Q: The target is a phage baseplate plug family protein from Succinivibrio sp.: MVELSLINTPNQEFNAILNDQNCTIQVRFLGDNAYFSLWVDDDPIVQNVIMLPKEKILLYQSNFSGNFFIVDSTSPADNQSKPNYEELETRFKLYYLTDEEMQEIETD

The starting nanobody, numbered sequentially, is: QVQLVESGGGLVQAGGSLRLSCAASGITSTILTMGWYRQAPGKERELVAGINVYTGIAYYADSVKGRFTISRDNAKNTVYLQMNSLKPEDTAVYYCAAADIGSNRYDYWGQGTQVTVSS

Predicted complex (target, then binder):
């Protein structure tokens, strides 16, 4: 499981290599909600998916290997807050999970 | 096969200290948070403290802030609760709990350890 570092800004875009996939990730706030976009080698995988805590971000099967979660690190599992951009560096953490790690959650 | 075993409970006078341990086995890479809950007789189980096992960020119930400290030894898969300045109101069964990153509940619970604080 890999943590993706975010900065305290309402709009950001960065690159990461995740399981040999050359990803471009965008996190963008519109109003009070965060939205996630993903490209691999300039091909769009998802655009403007709402980021909710405790929910996988990629809801539909695609050619992308793995999935993402945003987590409120200062709150218990049963009382998570939705992200705000002012606390992305300290409180709200974005994680990448491999397909194998996603299977561990399902077999529990 | 995640298993949680608490230890370190007991009887202590008010103002005293105890250190609880939660030994975890069968931990997977997807366990994100571990923590402590407590339940006094006739009351609902309540949060005491928790820790994100990757960031080390801890969170506390208001009733224990400044008195209790949660920590983790990653090499031993053990979470500790240092309880200082204990009050009779802290008397409860203390449970260790763990949750996967994708869960909105704690899926794994220990059997609990009794803490009794005499006045």
């Amino acid at each position: 499981m890999v943590e993706l570092s975010l900065i305290n800004t309402p709009n950001q875009e960065f690159n990461a290599i995740l399981n040999d996939q050359n990803c471009t990730i965008q996190v963008r706030f519109l109003g009070d909600n965060a939205y996630f976009s993903l490209w691999v080698d300039d091909d769009p995988i998802v655009q403007n998916v709402i980021m909710l805590p405790k929910e996988k971000i990629l809801l539909y099967q695609s050619n992308f290997s793995g999935n993402f979660f945003i987590v409120d690190s200062t709150s218990p599992a049963d009382n998570q807050s939705k992200p705000n951009y002012e606390e992305l560096e300290t409180r709200f953490k974005l994680y990448y999970l491999t397909d194998e790690e996603m299977q561990e959650i399902e077999t529990d | 096969q995640v298993q949680l075993v608490e230890s370190g409970g007991g009887l202590v006078q008010a103002g005293g200290s105890l250190r609880l341990s939660c030994a975890a086995s069968g931990i997977t890479s997807t366990i994100l948070t571990m923590g402590w809950y407590r339940q006094a007789p006739g009351k609902e189980r309540e949060l005491v403290a928790g820790i994100n096992v990757y960031t080390g960020i801890a969170y506390y119930a208001d009733s224990v802030k400044g008195r209790f400290t949660i920590s983790r030894d990653n090499a031993k898969n053990t979470v500790y609760l240092q309880m200082n300045s204990l009050k009779p109101e802290d008397t409860a069964v203390y449970y260790c709990a763990a949750a996967d990153i994708g869960s909105n509940r704690y899926d794994y619970w220990g059997q609990g350890t009794q803490v009794t604080v005499s006045s």

A: All structures and outcomes here come from computation, not from experiment.

Q: Thr55, in the binder's CDR2, rests against target Lys93. Is the T55W variant predicted to bind more strongly than the starting design?

A: No, more weakly, so the starting design remains the baseline. Tryptophan also reaches target Ser73 and Tyr95, and contacts appear elsewhere with target Asp78, but binder Asn52 loses its hydrogen bond to Ser73. The bulky ring may shift the fit.

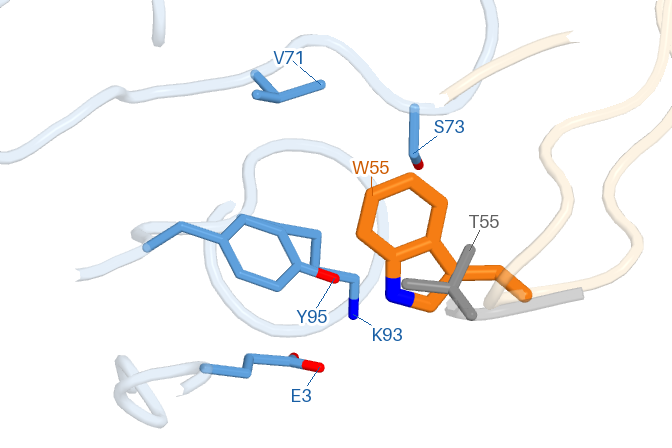
T55W, with the old side chain gray, the new one orange, and target residues including Ser73, Lys93 and Tyr95 blue. These views use one predicted model apiece and draw its polar contacts as dashes; the discussion ignores those that don't recur across predictions.

Q: Binder Tyr59 lies along target Thr74, Ser75 and Pro76, while Ile101 in CDR3 sits among target Met1, Phe69, Val71, Tyr95 and Leu97. Should Y59M with I101L be considered a downgrade?

A: Yes, a large predicted downgrade. No reliable pose emerges, so the new contacts are unknown. The hydrophobic patch may need isoleucine's shape, or the target loop may need tyrosine's ring.

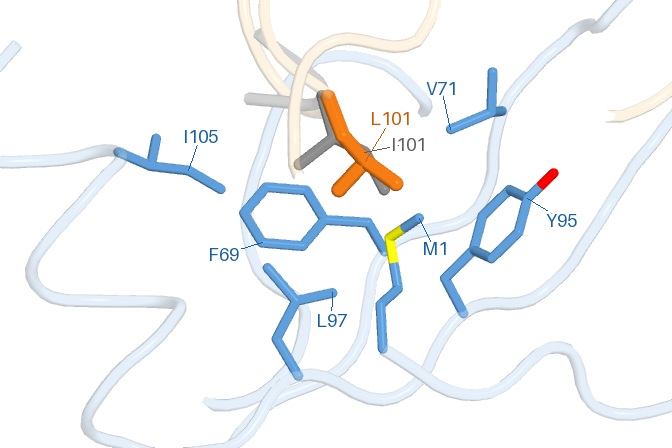
I101L with target Met1, Phe69, Val71, Tyr95 and Leu97.

Q: Gly102 in CDR3 only grazes target Lys54, Phe69 and Ile105. Is binding gained or reduced with G102A?

A: Neither; predicted binding is about unchanged, and glycine stays. The added methyl meets Phe69 and Ile105, apparently too small a contribution to matter.

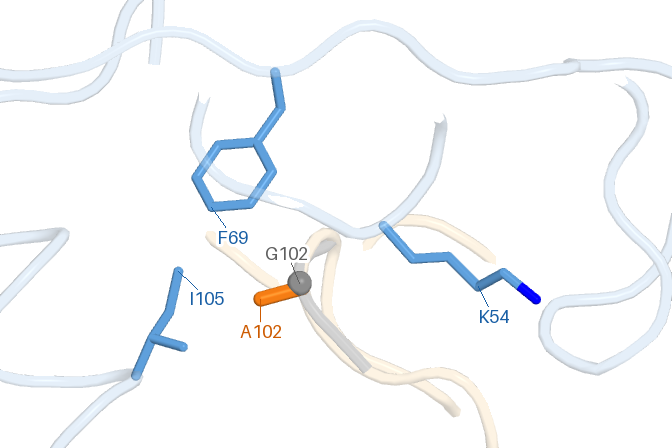
G102A with target Lys54, Phe69 and Ile105.

Q: Leu32 in CDR1 leans on target Val71 and Tyr95. Does L32V make a stronger binder?

A: Yes, it is predicted to be stronger and becomes the baseline. Valine leaves those residues and just brushes target Met1. Binder Asp100 now meets target Ile105, while binder Asn52 loses its hydrogen bond to target Ser73. A smaller side chain may let neighboring loops settle better, though the contacts offer no clear explanation.

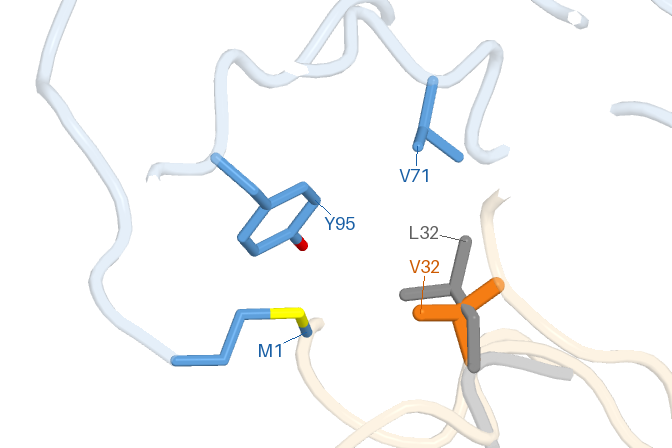
L32V with target Met1, Val71 and Tyr95.

Q: Binder Tyr59 covers the target loop from Thr74 to Pro76, and Tyr108 in CDR3 hardly reaches target Asp108. Is Y59P with Y108I a step down from the new baseline?

A: Yes, a steep one in the predictions. Proline touches the same loop, Ile108 has no lasting contact, and packing appears elsewhere against target Ala77 and Asp78. Losing an aromatic ring or constraining the backbone could be responsible, but neither mutation is tested alone.

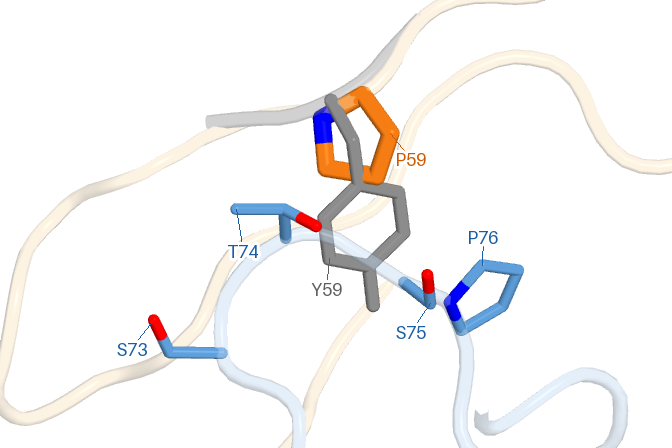
Y59P with target Thr74, Ser75 and Pro76.

Q: Arg105 in CDR3 skims target Ala77 and Asp78. Does R105K raise or lower binding?

A: Neither; computed binding holds level, and arginine stays. Lysine keeps the charge and a faint contact with Ala77, as might be expected of a mild change at the rim.

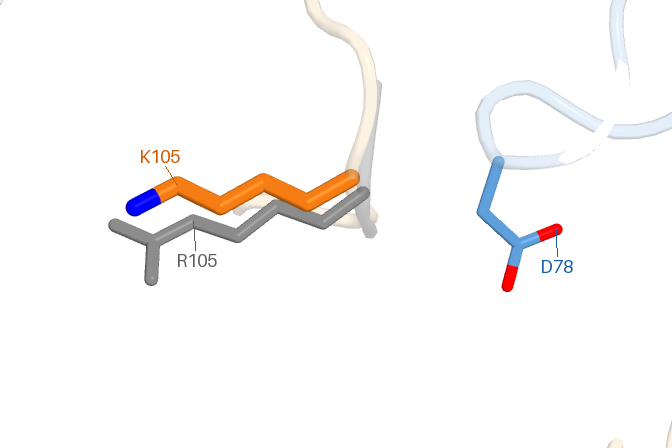
R105K with target Asp78.

Q: Ala99 in CDR3 makes only a glancing contact with target Ala77. Is the A99E variant stronger than the baseline?

A: No, it is predicted to be much weaker. Glutamate forms a salt bridge with target Lys54 and a hydrogen bond to the Ala77 backbone, and the backbone of binder Ile101 also bonds to Lys54. However, binder Tyr106 loses both its hydrogen bond and its packing with Ala77. Displacing that tyrosine and burying a charge probably cost more than the new bonds return.

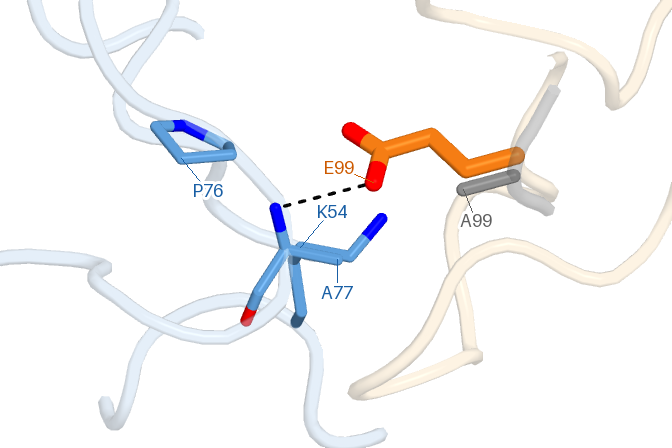
A99E with target Lys54, Pro76 and Ala77.

Q: Thr30 in CDR1 contacts target Glu101 and Ile105. Tyr106 in CDR3 lies over target Pro76 and Ala77, hydrogen bonding to the latter's backbone. Would T30E with Y106N count as a downgrade?

A: Yes, a severe predicted downgrade, with no dependable pose. Glutamate could be repelled by Glu101, and asparagine lacks tyrosine's reach and flat surface. Either or both may be to blame.

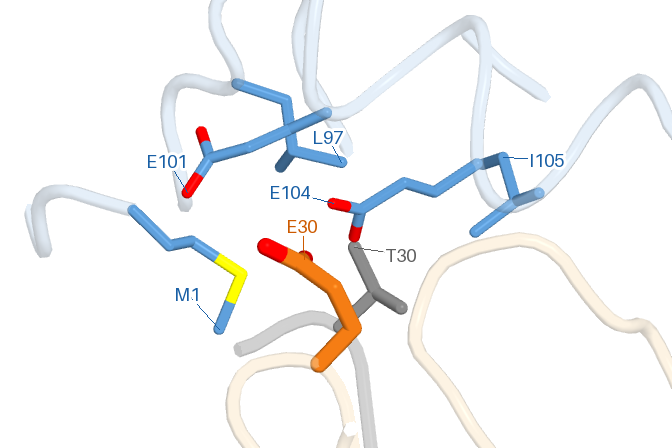
T30E, laid onto the earlier design's pose, with target Glu101, Glu104 and Ile105.

Q: Thr28 in CDR1 touches target Glu104. Is binding gained or lost with T28I?

A: Neither, by the prediction, so threonine stays. Isoleucine finds no consistent partner. Binder Ile27 takes over the Glu104 contact, and binder Ser29 moves its hydrogen bond there from target Glu101, suggesting that this loop can rearrange at little cost.

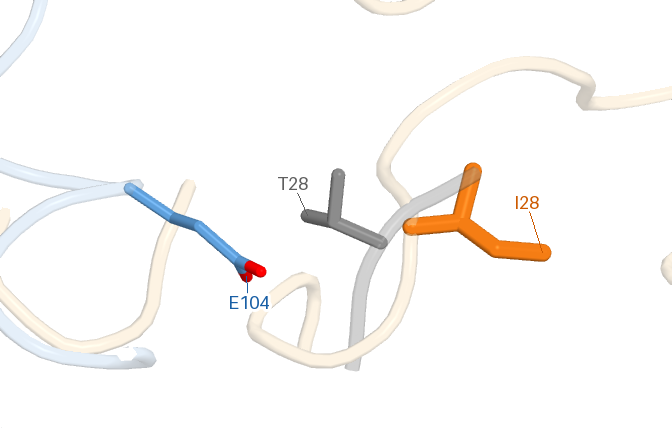
T28I with target Glu104.

Q: In the baseline, binder Ser29 hydrogen bonds to Glu101 on a target helix. Does the S29L variant bind more tightly?

A: No, it is modelled as equivalent and is not kept. Leucine gives up the bond and just grazes target Met1, while binder Asp100 is no longer close to target Asp108. The bond may be worth little, or reduced repulsion may offset its loss.

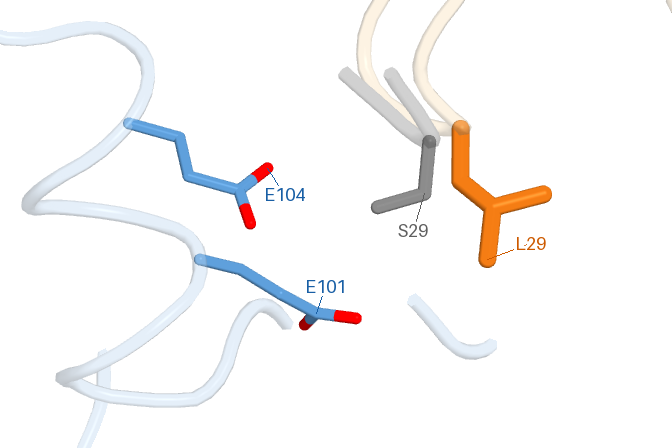
S29L with target Glu101 and Glu104.

Q: Asn52 in CDR2 rests on target Ser73, and binder Gly102 scarcely meets target Lys54 and Phe69. Is N52A with G102L a downgrade?

A: Yes, predicted binding falls. Alanine still touches Ser73 and leucine reaches target Phe69 and Ile105, but binder Ile101 loses target Met1. Leucine may crowd its neighbor, or position 52 may need a polar group.

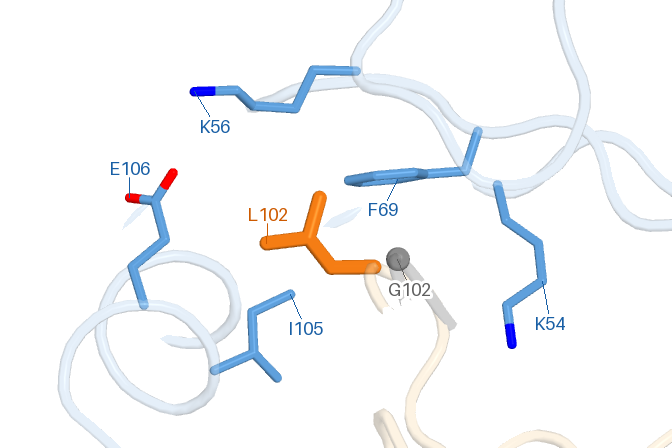
G102L with target Lys54, Phe69 and Ile105.

Q: Returning to binder Ser29 and its hydrogen bond with target Glu101, is binding gained or reduced with S29D?

A: Neither; the computed result is about the same, and serine stays. Aspartate puts a negative charge near Glu101, so this spot is perhaps exposed enough for water to soften the repulsion.

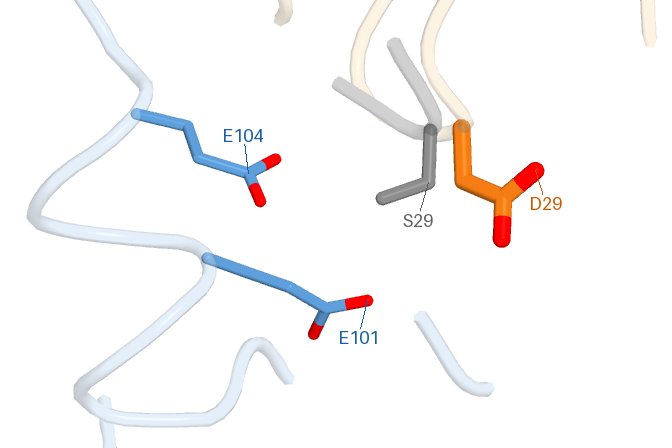
S29D with target Glu101 and Glu104.

Q: Binder Val32 lightly touches target Met1, as binder Arg105 does target Ala77 and Asp78. Is V32L with R105L stronger than the baseline?

A: No, it is predicted to be weaker. Leu32 regains target Val71 and Tyr95, and Leu105 only brushes Ala77. This fits the earlier preference for valine, although R105L may contribute.

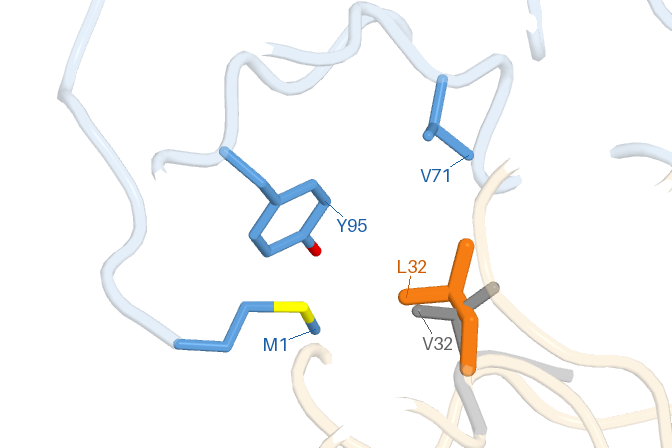
V32L with target Met1, Val71 and Tyr95.

Q: Binder Gly102 has marginal contact with target Lys54 and Phe69, and binder Arg105 with target Ala77 and Asp78. Should G102Y with R105Y be seen as a step down?

A: Yes, predicted binding drops sharply. Tyr102 presses against target Lys56, Phe69 and Ile105, Tyr105 stays peripheral, and binder Asp100 loses its contact with Ile105. Crowding at 102 would fit both the neutral alanine and the weaker leucine variant, but neither large residue is tested alone.

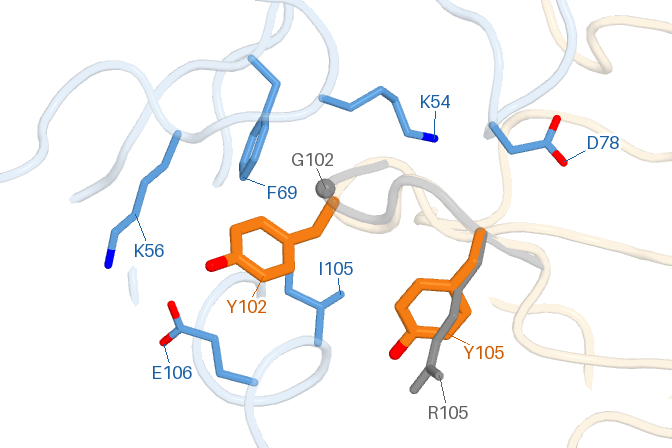
G102Y and R105Y with target Lys56, Phe69, Asp78 and Ile105.

Q: S29H replaces the binder serine that bonds to target Glu101. Does binding rise or fall?

A: Neither, in the model, and the baseline stands. Histidine keeps the bond and adds packing with target Met1 and Glu101, while binder Ile101 gains target Ile105. Position 29 seems largely indifferent to side-chain chemistry.

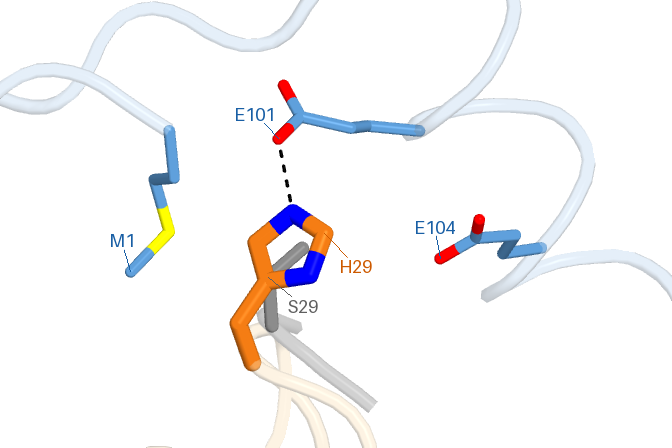
S29H with target Met1, Glu101 and Glu104.

Q: Binder Thr55 sits against target Lys93. Is the T55L variant a stronger binder?

A: No, it is expected to be weaker. Leucine keeps that contact, and binder Asn52 even recovers its hydrogen bond to target Ser73, so the contacts do not explain the loss. Together with T55W, it suggests that a small or polar residue suits this site.

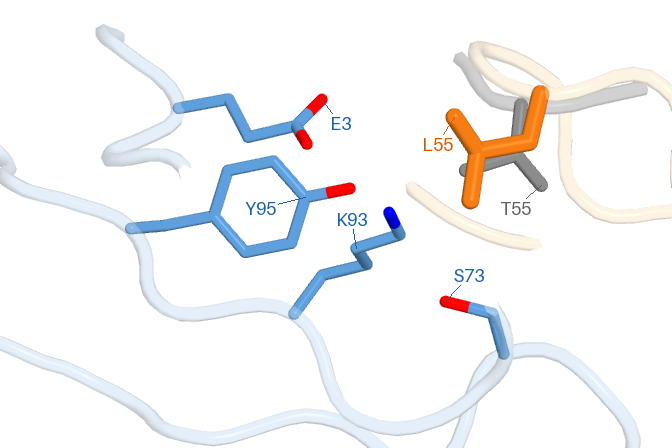
T55L with target Glu3, Ser73, Lys93 and Tyr95.

Q: Asp100 in CDR3 touches target Ile105 and lies near target Asp108. Should D100N be considered a downgrade?

A: No, it is a predicted upgrade and joins L32V in the baseline. Asparagine preserves the Ile105 contact with nearly the same shape but no charge, which probably relieves repulsion from Asp108.

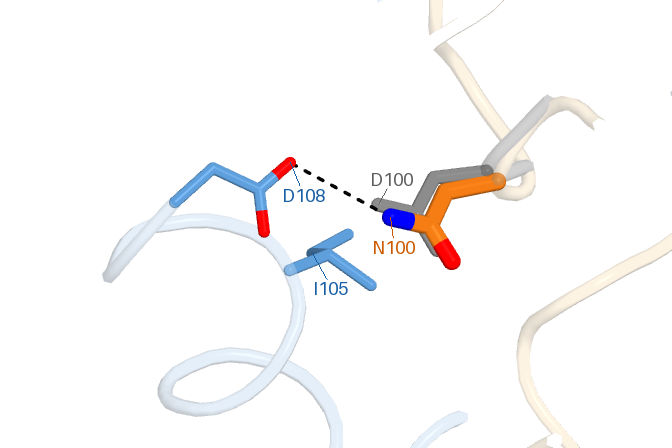
D100N with target Ile105 and Asp108.

Q: In CDR2, Asn52 contacts target Ser73 and Ile57 contacts target Thr74. Is binding gained or reduced with N52D and I57H together?

A: Gained, according to the prediction, and both enter the baseline. Both contacts persist, His57 adds a hydrogen bond to Ser73, and the backbone of binder Asn100 bonds to target Lys54. Histidine plausibly suits this hydroxyl-rich target loop, but the credit cannot be divided between the mutations.

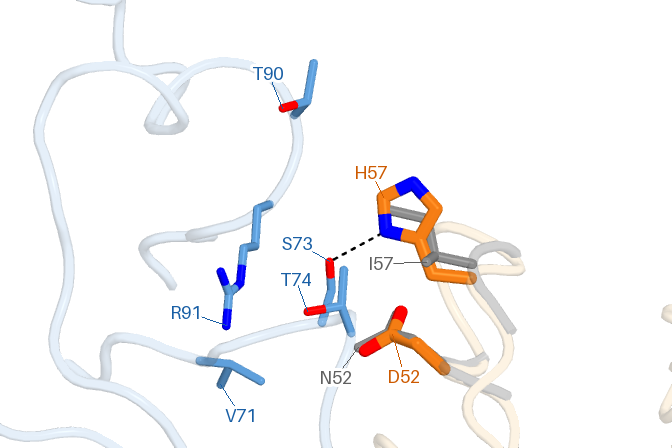
N52D and I57H with target Ser73, Thr74, Thr90 and Arg91.

Q: Binder Arg105 now only skims target Ala77. Is the R105D variant stronger than this baseline?

A: No, it is computed to be equivalent, so arginine stays. Aspartate lies near the like charge of target Asp78, and binder Ser103 loses a backbone hydrogen bond to target Lys54. Both changes seem tolerated, perhaps because they lie near the rim.

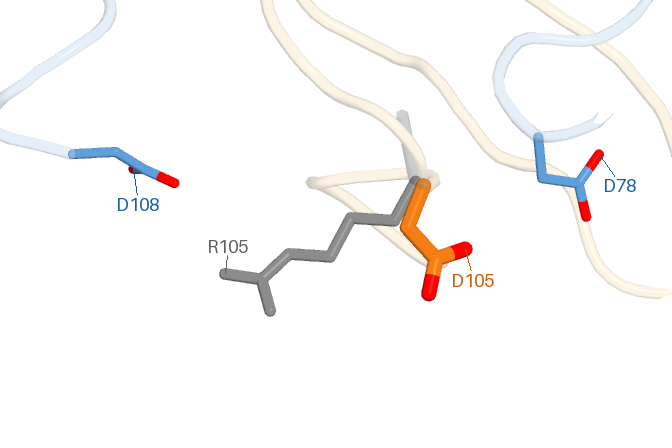
R105D with target Asp78 and Asp108.

Q: Which design is best overall?

A: The one carrying L32V, N52D, I57H and D100N. It has a confidently modelled interface and is predicted to bind far better than the start: QVQLVESGGGLVQAGGSLRLSCAASGITSTIVTMGWYRQAPGKERELVAGIDVYTGHAYYADSVKGRFTISRDNAKNTVYLQMNSLKPEDTAVYYCAAANIGSNRYDYWGQGTQVTVSS

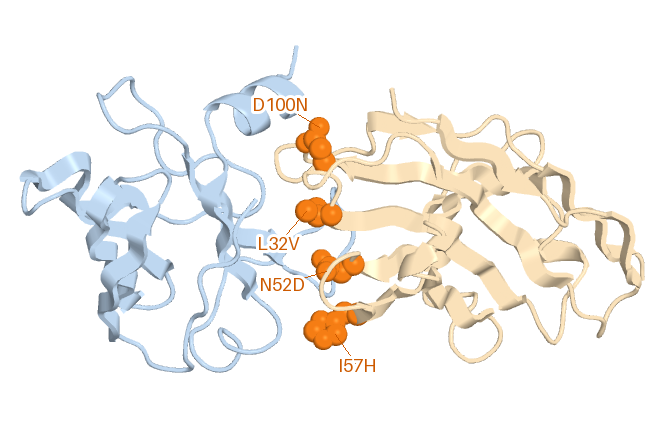
The final complex, with the target pale blue, the binder pale orange, and side chains that differ from the start as orange spheres.

Q: What does this target want from a binder?

A: The predictions favor an interface built around binder Ile101, in the hydrophobic patch of target Met1, Phe69, Val71, Tyr95, Leu97 and Ile105, and binder Tyr59 and Tyr106, along the target loop from Thr74 to Ala77. Every variant replacing one of these fares far worse, though each also carries a second mutation.

Around that core, they favor a compact valine at binder position 32, threonine at 55, a neutral amide at 100 near target Asp108, and the polar pair Asp52 and His57 beside target Ser73. Binder position 29 accepts varied side chains, and 105 accepts either charge.

They argue against large hydrophobic residues at 55, glutamate at 99 and probably bulk at 102. Added contacts alone are a poor guide here, especially when they come at the expense of those the binder already makes.